# Side-chain swaps in a minibinder against an HTH asnC-type domain-containing protein

The target is an HTH asnC-type domain-containing protein from Flavobacteriales.

Target sequence: MSAPKKHRKLDEVDVAILEALQEDASMTNQAIGERVGLTPGPTHSRIKRLKEEGIVRGVHANLDWHKLGYEFFATVDVKVEQAYAEQTQAGLAQIPNVWNLSRIKHPANANEVLFRFWCVSDSRQTFLTIAETLMSSFEGFTDVQIQEVELIERQSEIVNVGRVVLGASEVPVWSPSSGSD

Starting binder sequence: SEKLNKDFVKKFVAKVEEIIAKIKDEKDKKKVKNALEWAKKHIKEQAKKGPLPFNGAIVMGVIVINTALSQAGNQEGIRQNIKMLREFREARKQ

Here is the predicted structure of the unmutated complex.
Amino acid sequence: MSAPKKHRKLDEVDVAILEALQEDASMTNQAIGERVGLTPGPTHSRIKRLKEEGIVRGVHANLDWHKLGYEFFATVDVKVEQAYAEQTQAGLAQIPNVWNLSRIKHPANANEVLFRFWCVSDSRQTFLTIAETLMSSFEGFTDVQIQEVELIERQSEIVNVGRVVLGASEVPVWSPSSGSD
Amino acid sequence: SEKLNKDFVKKFVAKVEEIIAKIKDEKDKKKVKNALEWAKKHIKEQAKKGPLPFNGAIVMGVIVINTALSQAGNQEGIRQNIKMLREFREARKQ
């Protein structure tokens, strides 16, 4: 099966597990189970399923890059001719200091593809070297916009899982076509 | 093509080794050496997955090495590597 054929409805226990994982993903199955009213086995089974279904996409440490010596943060928009989009995407996806790499819909110009990502570097000079190297490596660039980030107010991707439960008592989380959130 | 990518990698590794040999500061030299070793391993691993991953790994390898060269203040080495990339890009257009 190359792709999911339908979405599964989350129950209140699943939501509570997801809330616990967002607060502290290092919690043991026992600790999570105690919070949600399950023993460790059933807790493990639910977490495993949430991972297999792709709802929990991964667990990673949230690092302070400034304390690691990364003092230059930038958002980068790269426009590239459609014919070069796959080559560019494959190259960008391999760069370790590039994240949130996104292919953005660009309805005003169907012949171009917009990629947007964050990049961190130890200095502005090193970042500019990386940018020049990238532009020298790929064809079809029509525009590159670089915006240095002055402040990161939030460095974690936490969502309000509870809102889904309160607003979807009769509407599943993963059924946006209903519109009755 | 695979032959074009293999030929580039051979030339690029040799060029970077020449650049490394000219670096006087031992800490800077080690940093660029480590970047080259990482790039060689990454390229080898990705080449097994097909021509698109192979090509992407070459670009990534040059980026990692130019990052190390920038940290070492070696602008001449950076310019030389960028020139090789532009030549590689032109050769791929065929």

All structures here are computed rather than measured, so every effect on binding should be read as a prediction.

1. The first candidate carries p.Leu85Gln in helix 4 of the binder, where the leucine rests against target Thr133, Ser136 and Ser137. This binder is expected to bind less avidly than the starting design, which is retained. The model finds no reliable placement for it. Although these target residues are polar, the leucine probably covers their carbon atoms, a job less suited to an amide that prefers water.

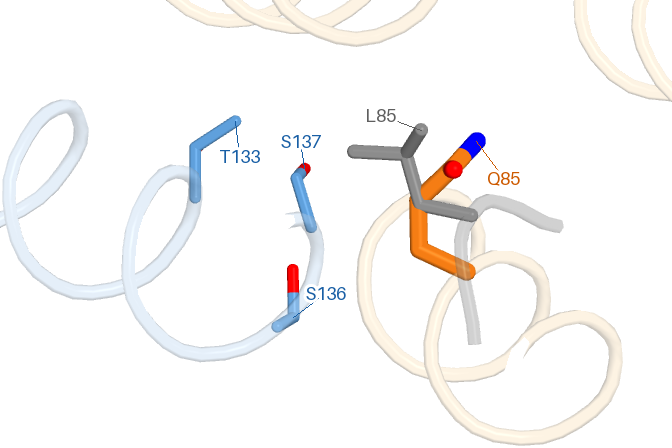
The p.Leu85Gln swap beside target Thr133, Ser136 and Ser137, with the old side chain in gray, the new one in orange and the target's residues in blue. Throughout, dashed lines are the polar contacts of just the one model drawn; the text goes by what most predictions agree on, which may be fewer bonds.

2. The swap p.Ile82Asp replaces a helix 4 isoleucine that lies against target Glu132. The predicted effect is that binding gets much weaker, and the isoleucine stays. The new contacts are uncertain, but aspartate would both remove nonpolar surface and bring a negative charge close to the target's glutamate.

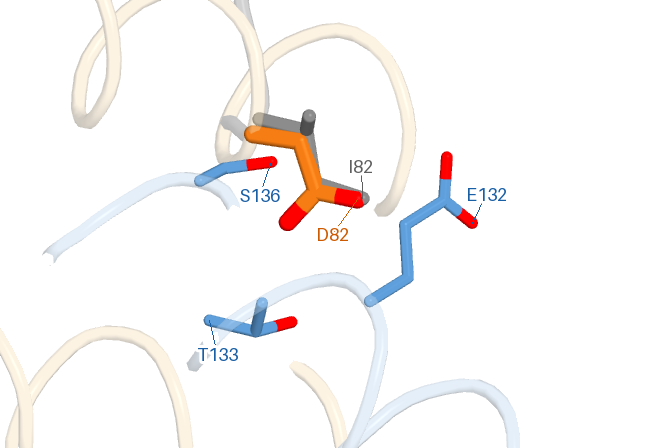
The p.Ile82Asp variant laid onto the earlier design's pose, with target Glu132, Thr133 and Ser136.

3. Further along helix 4, p.Arg89Lys changes an arginine that hydrogen-bonds to the backbone of target Met135 and touches Ser136 and Glu139. The candidate is a comparable hit to the starting design in the model and is not carried forward. Lysine bonds to the backbone of target Met135 and Phe138 and still touches Glu139. Either long, positive side chain seems able to serve the carbonyl groups where this target helix ends.

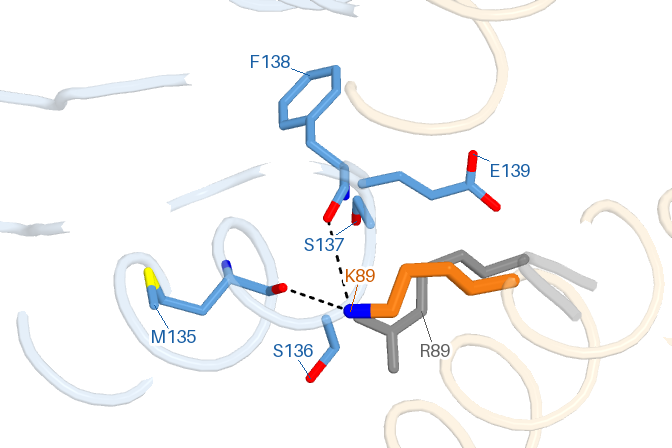
The p.Arg89Lys swap with target residues Met135 through Glu139.

4. The swap p.Arg89Glu puts an acid in place of the same binder arginine, next to target Met135, Ser136 and Glu139. In a word, the prediction is worse, and by a wide margin, so the arginine remains. No dependable complex emerges. Glutamate cannot donate hydrogen bonds to backbone carbonyls, and target Glu139 probably repels it.

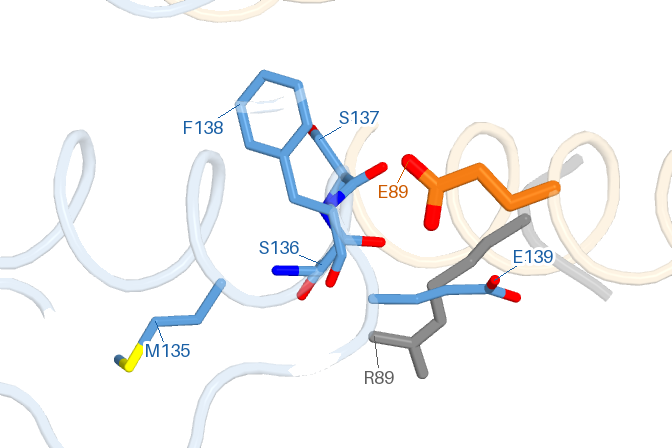
The p.Arg89Glu variant laid onto the earlier design's pose, with target residues Met135 through Glu139.

5. With p.Leu85Tyr, an aromatic ring replaces the binder leucine that meets target Thr133, Ser136 and Ser137. In this model, the swap appears to leave the binder far worse at binding, and it is dropped. The candidate cannot be positioned with confidence. Taken with the glutamine result, this suggests a site sensitive to shape as well as polarity.

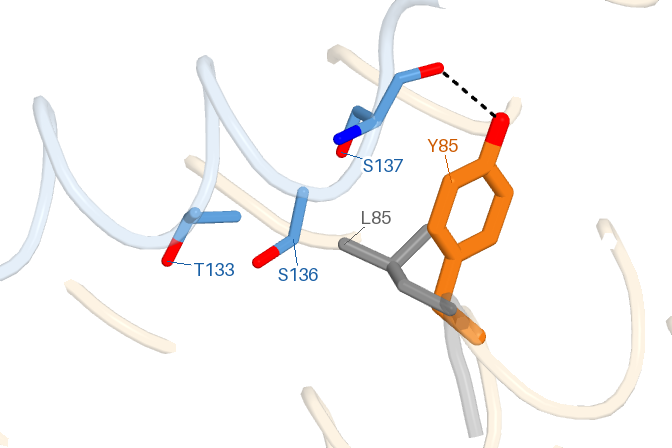
The p.Leu85Tyr swap with target Thr133, Ser136 and Ser137.

6. In helix 3, p.Asn55Phe replaces a binder asparagine that only grazes target Gln87. This binder is predicted to bind more avidly than the starting design and becomes the best design so far. The phenylalanine lies against target Gln87 and Phe138. Binder Arg89 also gains packing and a backbone hydrogen bond with target Phe138, while binder Arg92 bonds to target Gln87. The ring probably fills underused space beside an aromatic partner and may help settle its neighbors.

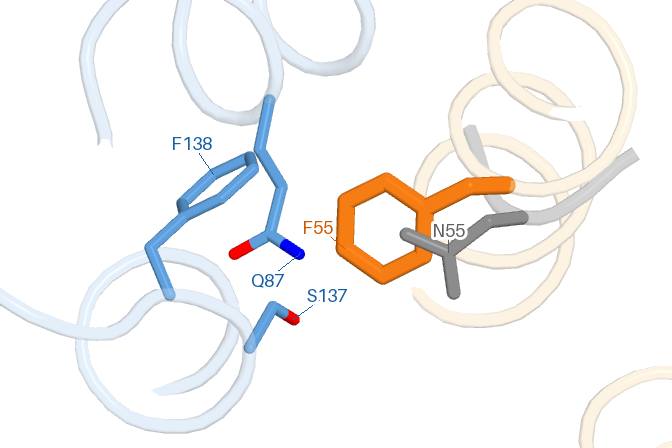
The p.Asn55Phe swap with target Gln87, Ser137 and Phe138.

7. The next candidate adds p.Leu85Phe to the Phe55 design, in which the leucine contacts target Thr133 and Ser136. The expected effect is much weaker binding, and the leucine is kept. The model offers no trustworthy arrangement to inspect. Since phenylalanine lacks tyrosine's hydroxyl and also fares badly, the bulky, rigid ring is the likely difficulty in both.

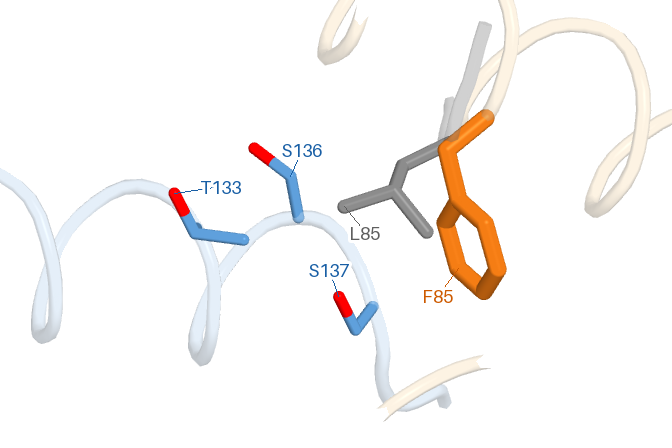
The p.Leu85Phe swap with target Thr133, Ser136 and Ser137.

8. The swap p.Leu52Met alters a helix 3 leucine that touches target Ala90. The result is a predicted hit on a par with the best design so far, which stays unchanged. Methionine lies against target Glu86 and Gln87 instead, apparently trading one modest surface contact for another of similar value.

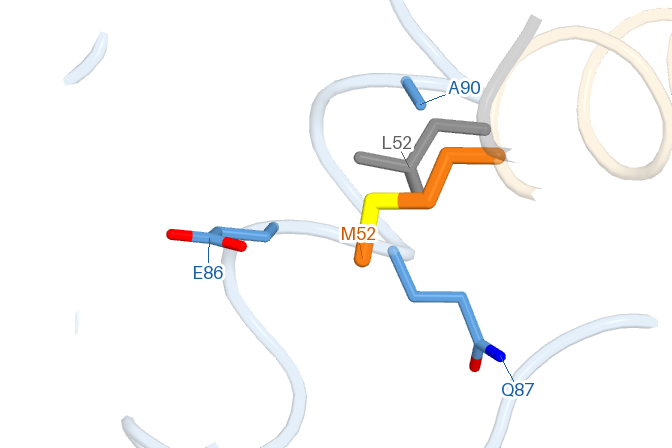
The p.Leu52Met swap with target Glu86, Gln87 and Ala90.

9. The swap p.Arg89Trp removes a binder arginine that now bonds to the backbone of target Met135 and Phe138, lies along Ser136, Phe138 and Glu139, and forms a salt bridge with Glu139. The prediction, in short, is far worse, and the swap is discarded. The binding geometry is unresolved. Tryptophan offers ample surface, but it has no charge and probably cannot reproduce the hydrogen bonding of arginine or lysine.

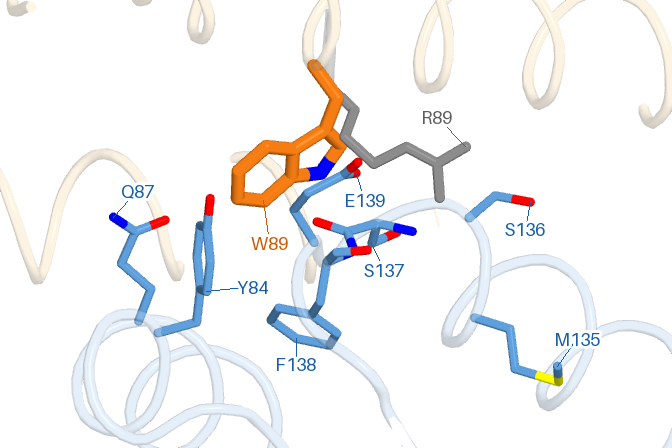
The p.Arg89Trp swap with target Tyr84, Gln87 and Met135 through Glu139.

10. In p.Arg86Trp, the outgoing helix 4 arginine forms a salt bridge with target Glu132 and both touches and hydrogen-bonds to Ser136. The modeled binder appears much worse at binding the target, so the arginine stays. No reliable contacts can be read for tryptophan. A large, neutral ring is plausibly a poor match for this polar, acidic patch.

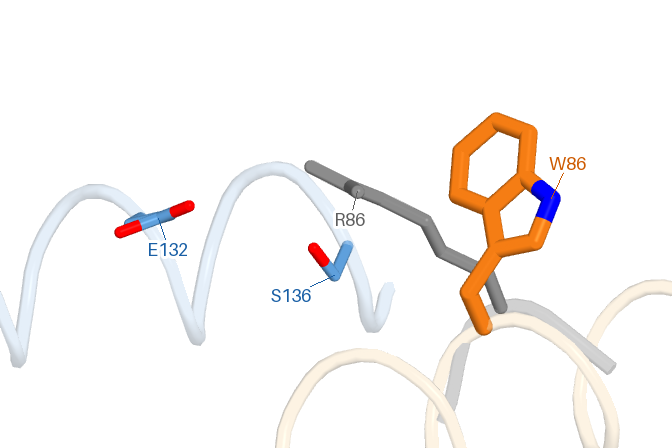
The p.Arg86Trp swap with target Glu132 and Ser136.

11. The swap p.Ile63Val trims one carbon from a helix 3 residue nestled among target Ile95, Ile130, Thr133 and Leu134. By prediction, this binder should bind more avidly than the best design so far, and Val63 is carried forward with Phe55. Valine keeps the same partners. Elsewhere, binder Gln46 gains packing against target Gln94 and binder Gln71 against target Asp122, while binder Arg89 loses its packing with target Phe138. The local contacts do not explain the gain, though a smaller side chain may let the helix seat more comfortably.

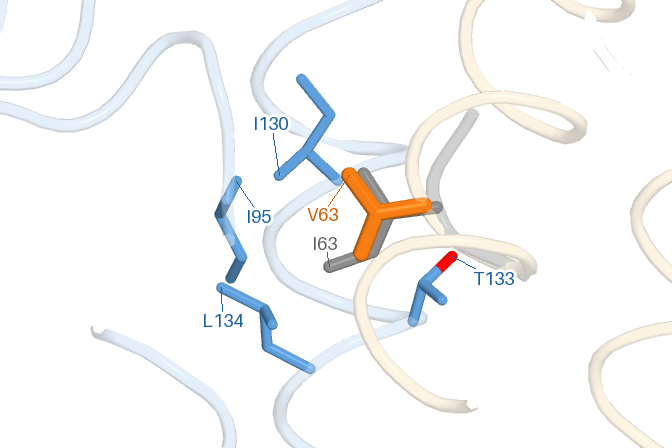
The p.Ile63Val swap with target Ile95, Ile130, Thr133 and Leu134.

12. The swap p.Arg86Lys exchanges the binder arginine paired with target Glu132 and Ser136 for another basic residue. Predicted binding gets neither appreciably stronger nor weaker, and the swap is not adopted. Lysine touches target Ser136 but makes neither the salt bridge nor the hydrogen bond. Set beside tryptophan, it suggests that a flexible, positive side chain matters more here than those particular bonds.

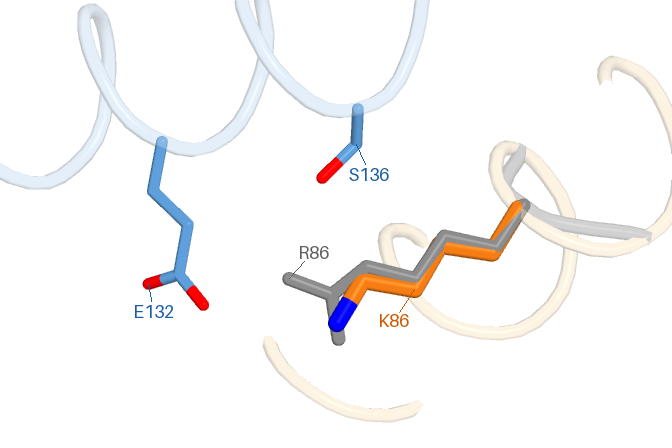
The p.Arg86Lys swap with target Glu132 and Ser136.

13. In helix 3, p.Val59Ala shortens a binder valine that sits against target Ser137 and Phe138. The candidate is a far weaker predicted hit than the best design so far and is set aside. Alanine reaches the same residues, but the binder shifts. Binder Trp38, Met60 and Leu85 pick up contacts with target Gln94, Gly91 and Ser137, respectively. Meanwhile target Gln94 loses its hydrogen bond with binder His42 and its contact with binder Gln46, and binder Leu52 leaves target Ala90. Valine's branches may act as a spacer that keeps the wider interface aligned.

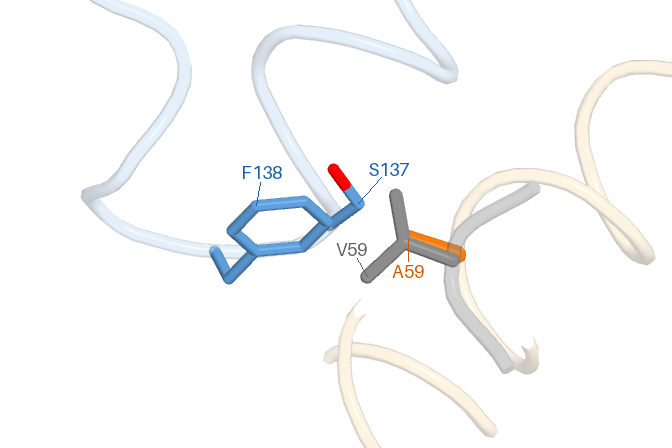
The p.Val59Ala swap with target Ser137 and Phe138, the old binder laid onto the new pose.

14. The swap p.Gln71Met replaces a helix 3 glutamine that touches and hydrogen-bonds to target Asp122. In a word, the predicted outcome is worse, and the glutamine is retained. Methionine hardly reaches the aspartate. Binder Leu85 gains contact with target Ser137, but target Gln94 loses binder Gln46 and its hydrogen bonds to the backbone of binder Pro53 and Ala57. Removing a polar anchor at one end of the helix seems to loosen the other end too.

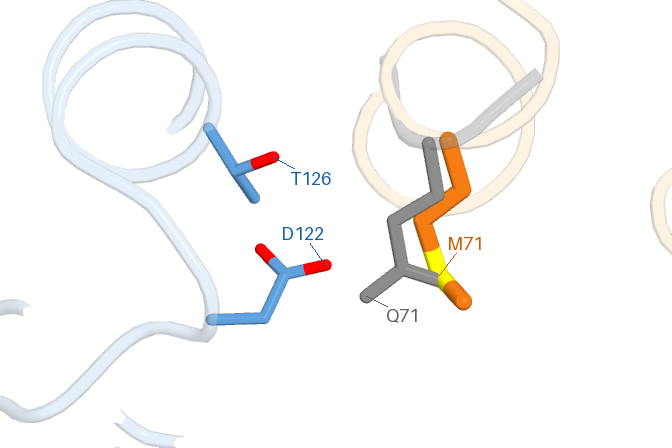
The p.Gln71Met swap with target Asp122 and Thr126.

15. With p.Met60Ala, a methyl group replaces a long helix 3 side chain that at this stage leans on target Gln94 alone. In this model, the swap appears to leave the binder better at binding, and Ala60 joins Phe55 and Val63 in the best design so far. Alanine contacts both Gln94 and Ile95 of the target. The methionine was probably more bulk than the site needs, and alanine has no flexible chain to immobilize on binding.

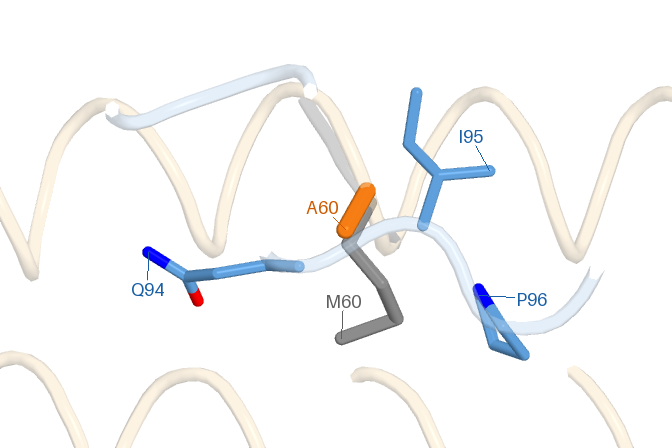
The p.Met60Ala swap with target Gln94, Ile95 and Pro96.

16. The swap p.Ser70Thr adds a methyl group to a helix 3 serine that hydrogen-bonds to target Thr126 and touches both Thr126 and Thr129. This binder is expected to bind about as avidly as the best design so far, so the serine stays. Threonine rests against target Gln125 and Thr126 and bonds to Thr129 instead. The neighboring target hydroxyls seem to offer roughly equivalent partners.

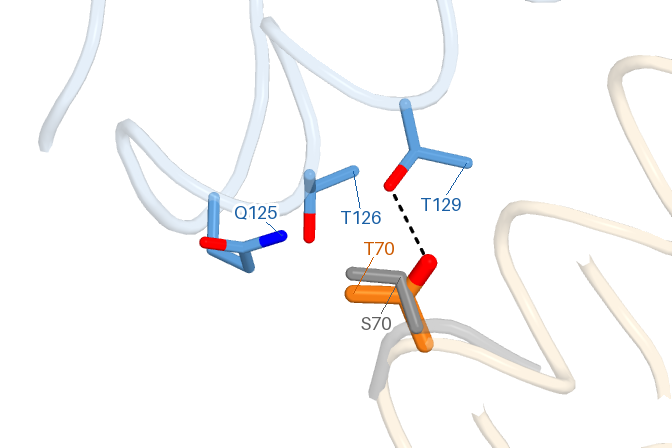
The p.Ser70Thr swap with target Gln125, Thr126 and Thr129.

17. Early in helix 3, p.Pro53Thr changes a binder proline whose backbone hydrogen-bonds to target Gln94. The computed effect is that binding stays about the same, and the proline is kept. Threonine preserves the bond, although binder Gln46 loses touch with target Gln94. A contact made through the main chain probably depends little on the side chain.

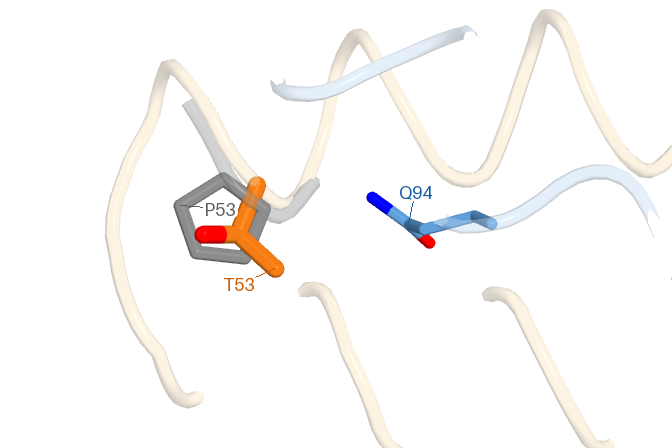
The p.Pro53Thr swap with target Gln94.

18. The swap p.Pro53Ile puts a branched hydrocarbon in place of the same binder proline, with its backbone bond to target Gln94. The candidate is a comparable predicted hit to the best design so far and is not taken up. The backbone bond persists, binder Lys93 gains a salt bridge with target Glu139, and binder Gln46 again parts from target Gln94. These peripheral changes either cancel or count for little.

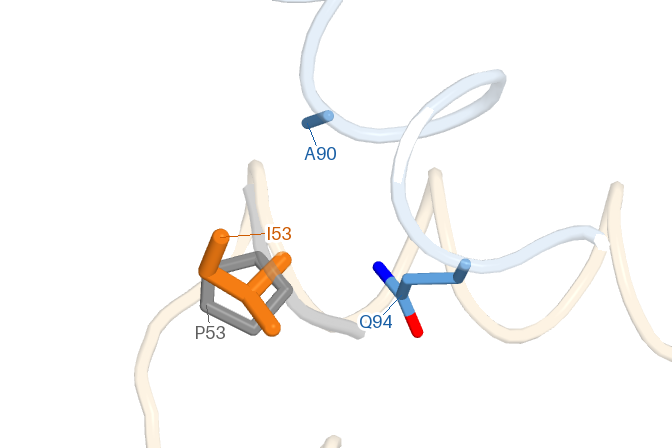
The p.Pro53Ile swap with target Ala90 and Gln94.

The best design overall combines p.Asn55Phe, p.Met60Ala and p.Ile63Val, all in helix 3. Its interface is modeled with confidence, and it is predicted to bind far better than the starting design.

Final binder sequence: SEKLNKDFVKKFVAKVEEIIAKIKDEKDKKKVKNALEWAKKHIKEQAKKGPLPFFGAIVAGVVVINTALSQAGNQEGIRQNIKMLREFREARKQ

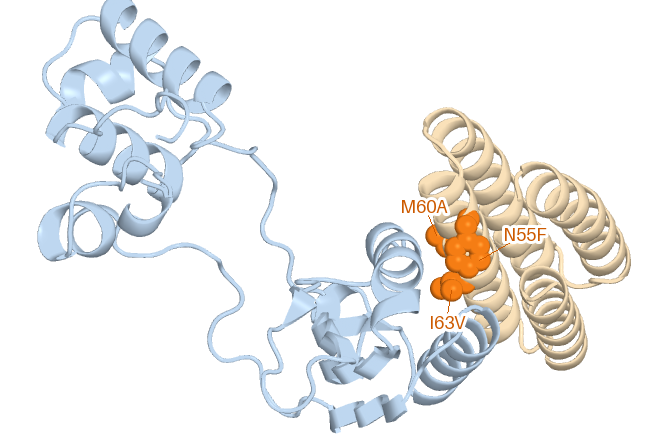
The whole final complex, with the target in pale blue, the binder in pale orange and the side chains that differ from the start as orange spheres.

Against this target, the predictions favor a binder whose helix 3 presents nonpolar side chains of closely matched size. That means phenylalanine at 55 beside target Gln87 and Phe138, valine at 59 against Ser137 and Phe138, alanine at 60 against Gln94 and Ile95, and valine at 63 among Ile95, Ile130, Thr133 and Leu134. Toward the end of that helix they favor polar groups, with serine or threonine at 70 and glutamine at 71 for target Asp122. Binder positions 52 and 53 tolerate the alternatives tried.

On helix 4, they favor isoleucine at 82 and leucine at 85, along with long, positive side chains at 86 and 89 facing target Glu132, Glu139 and the backbone around Met135. The choices predicted to weaken binding are acids at binder positions 82 and 89, tryptophan at 86 and 89, glutamine or an aromatic ring at 85, methionine at 71 and alanine at 59.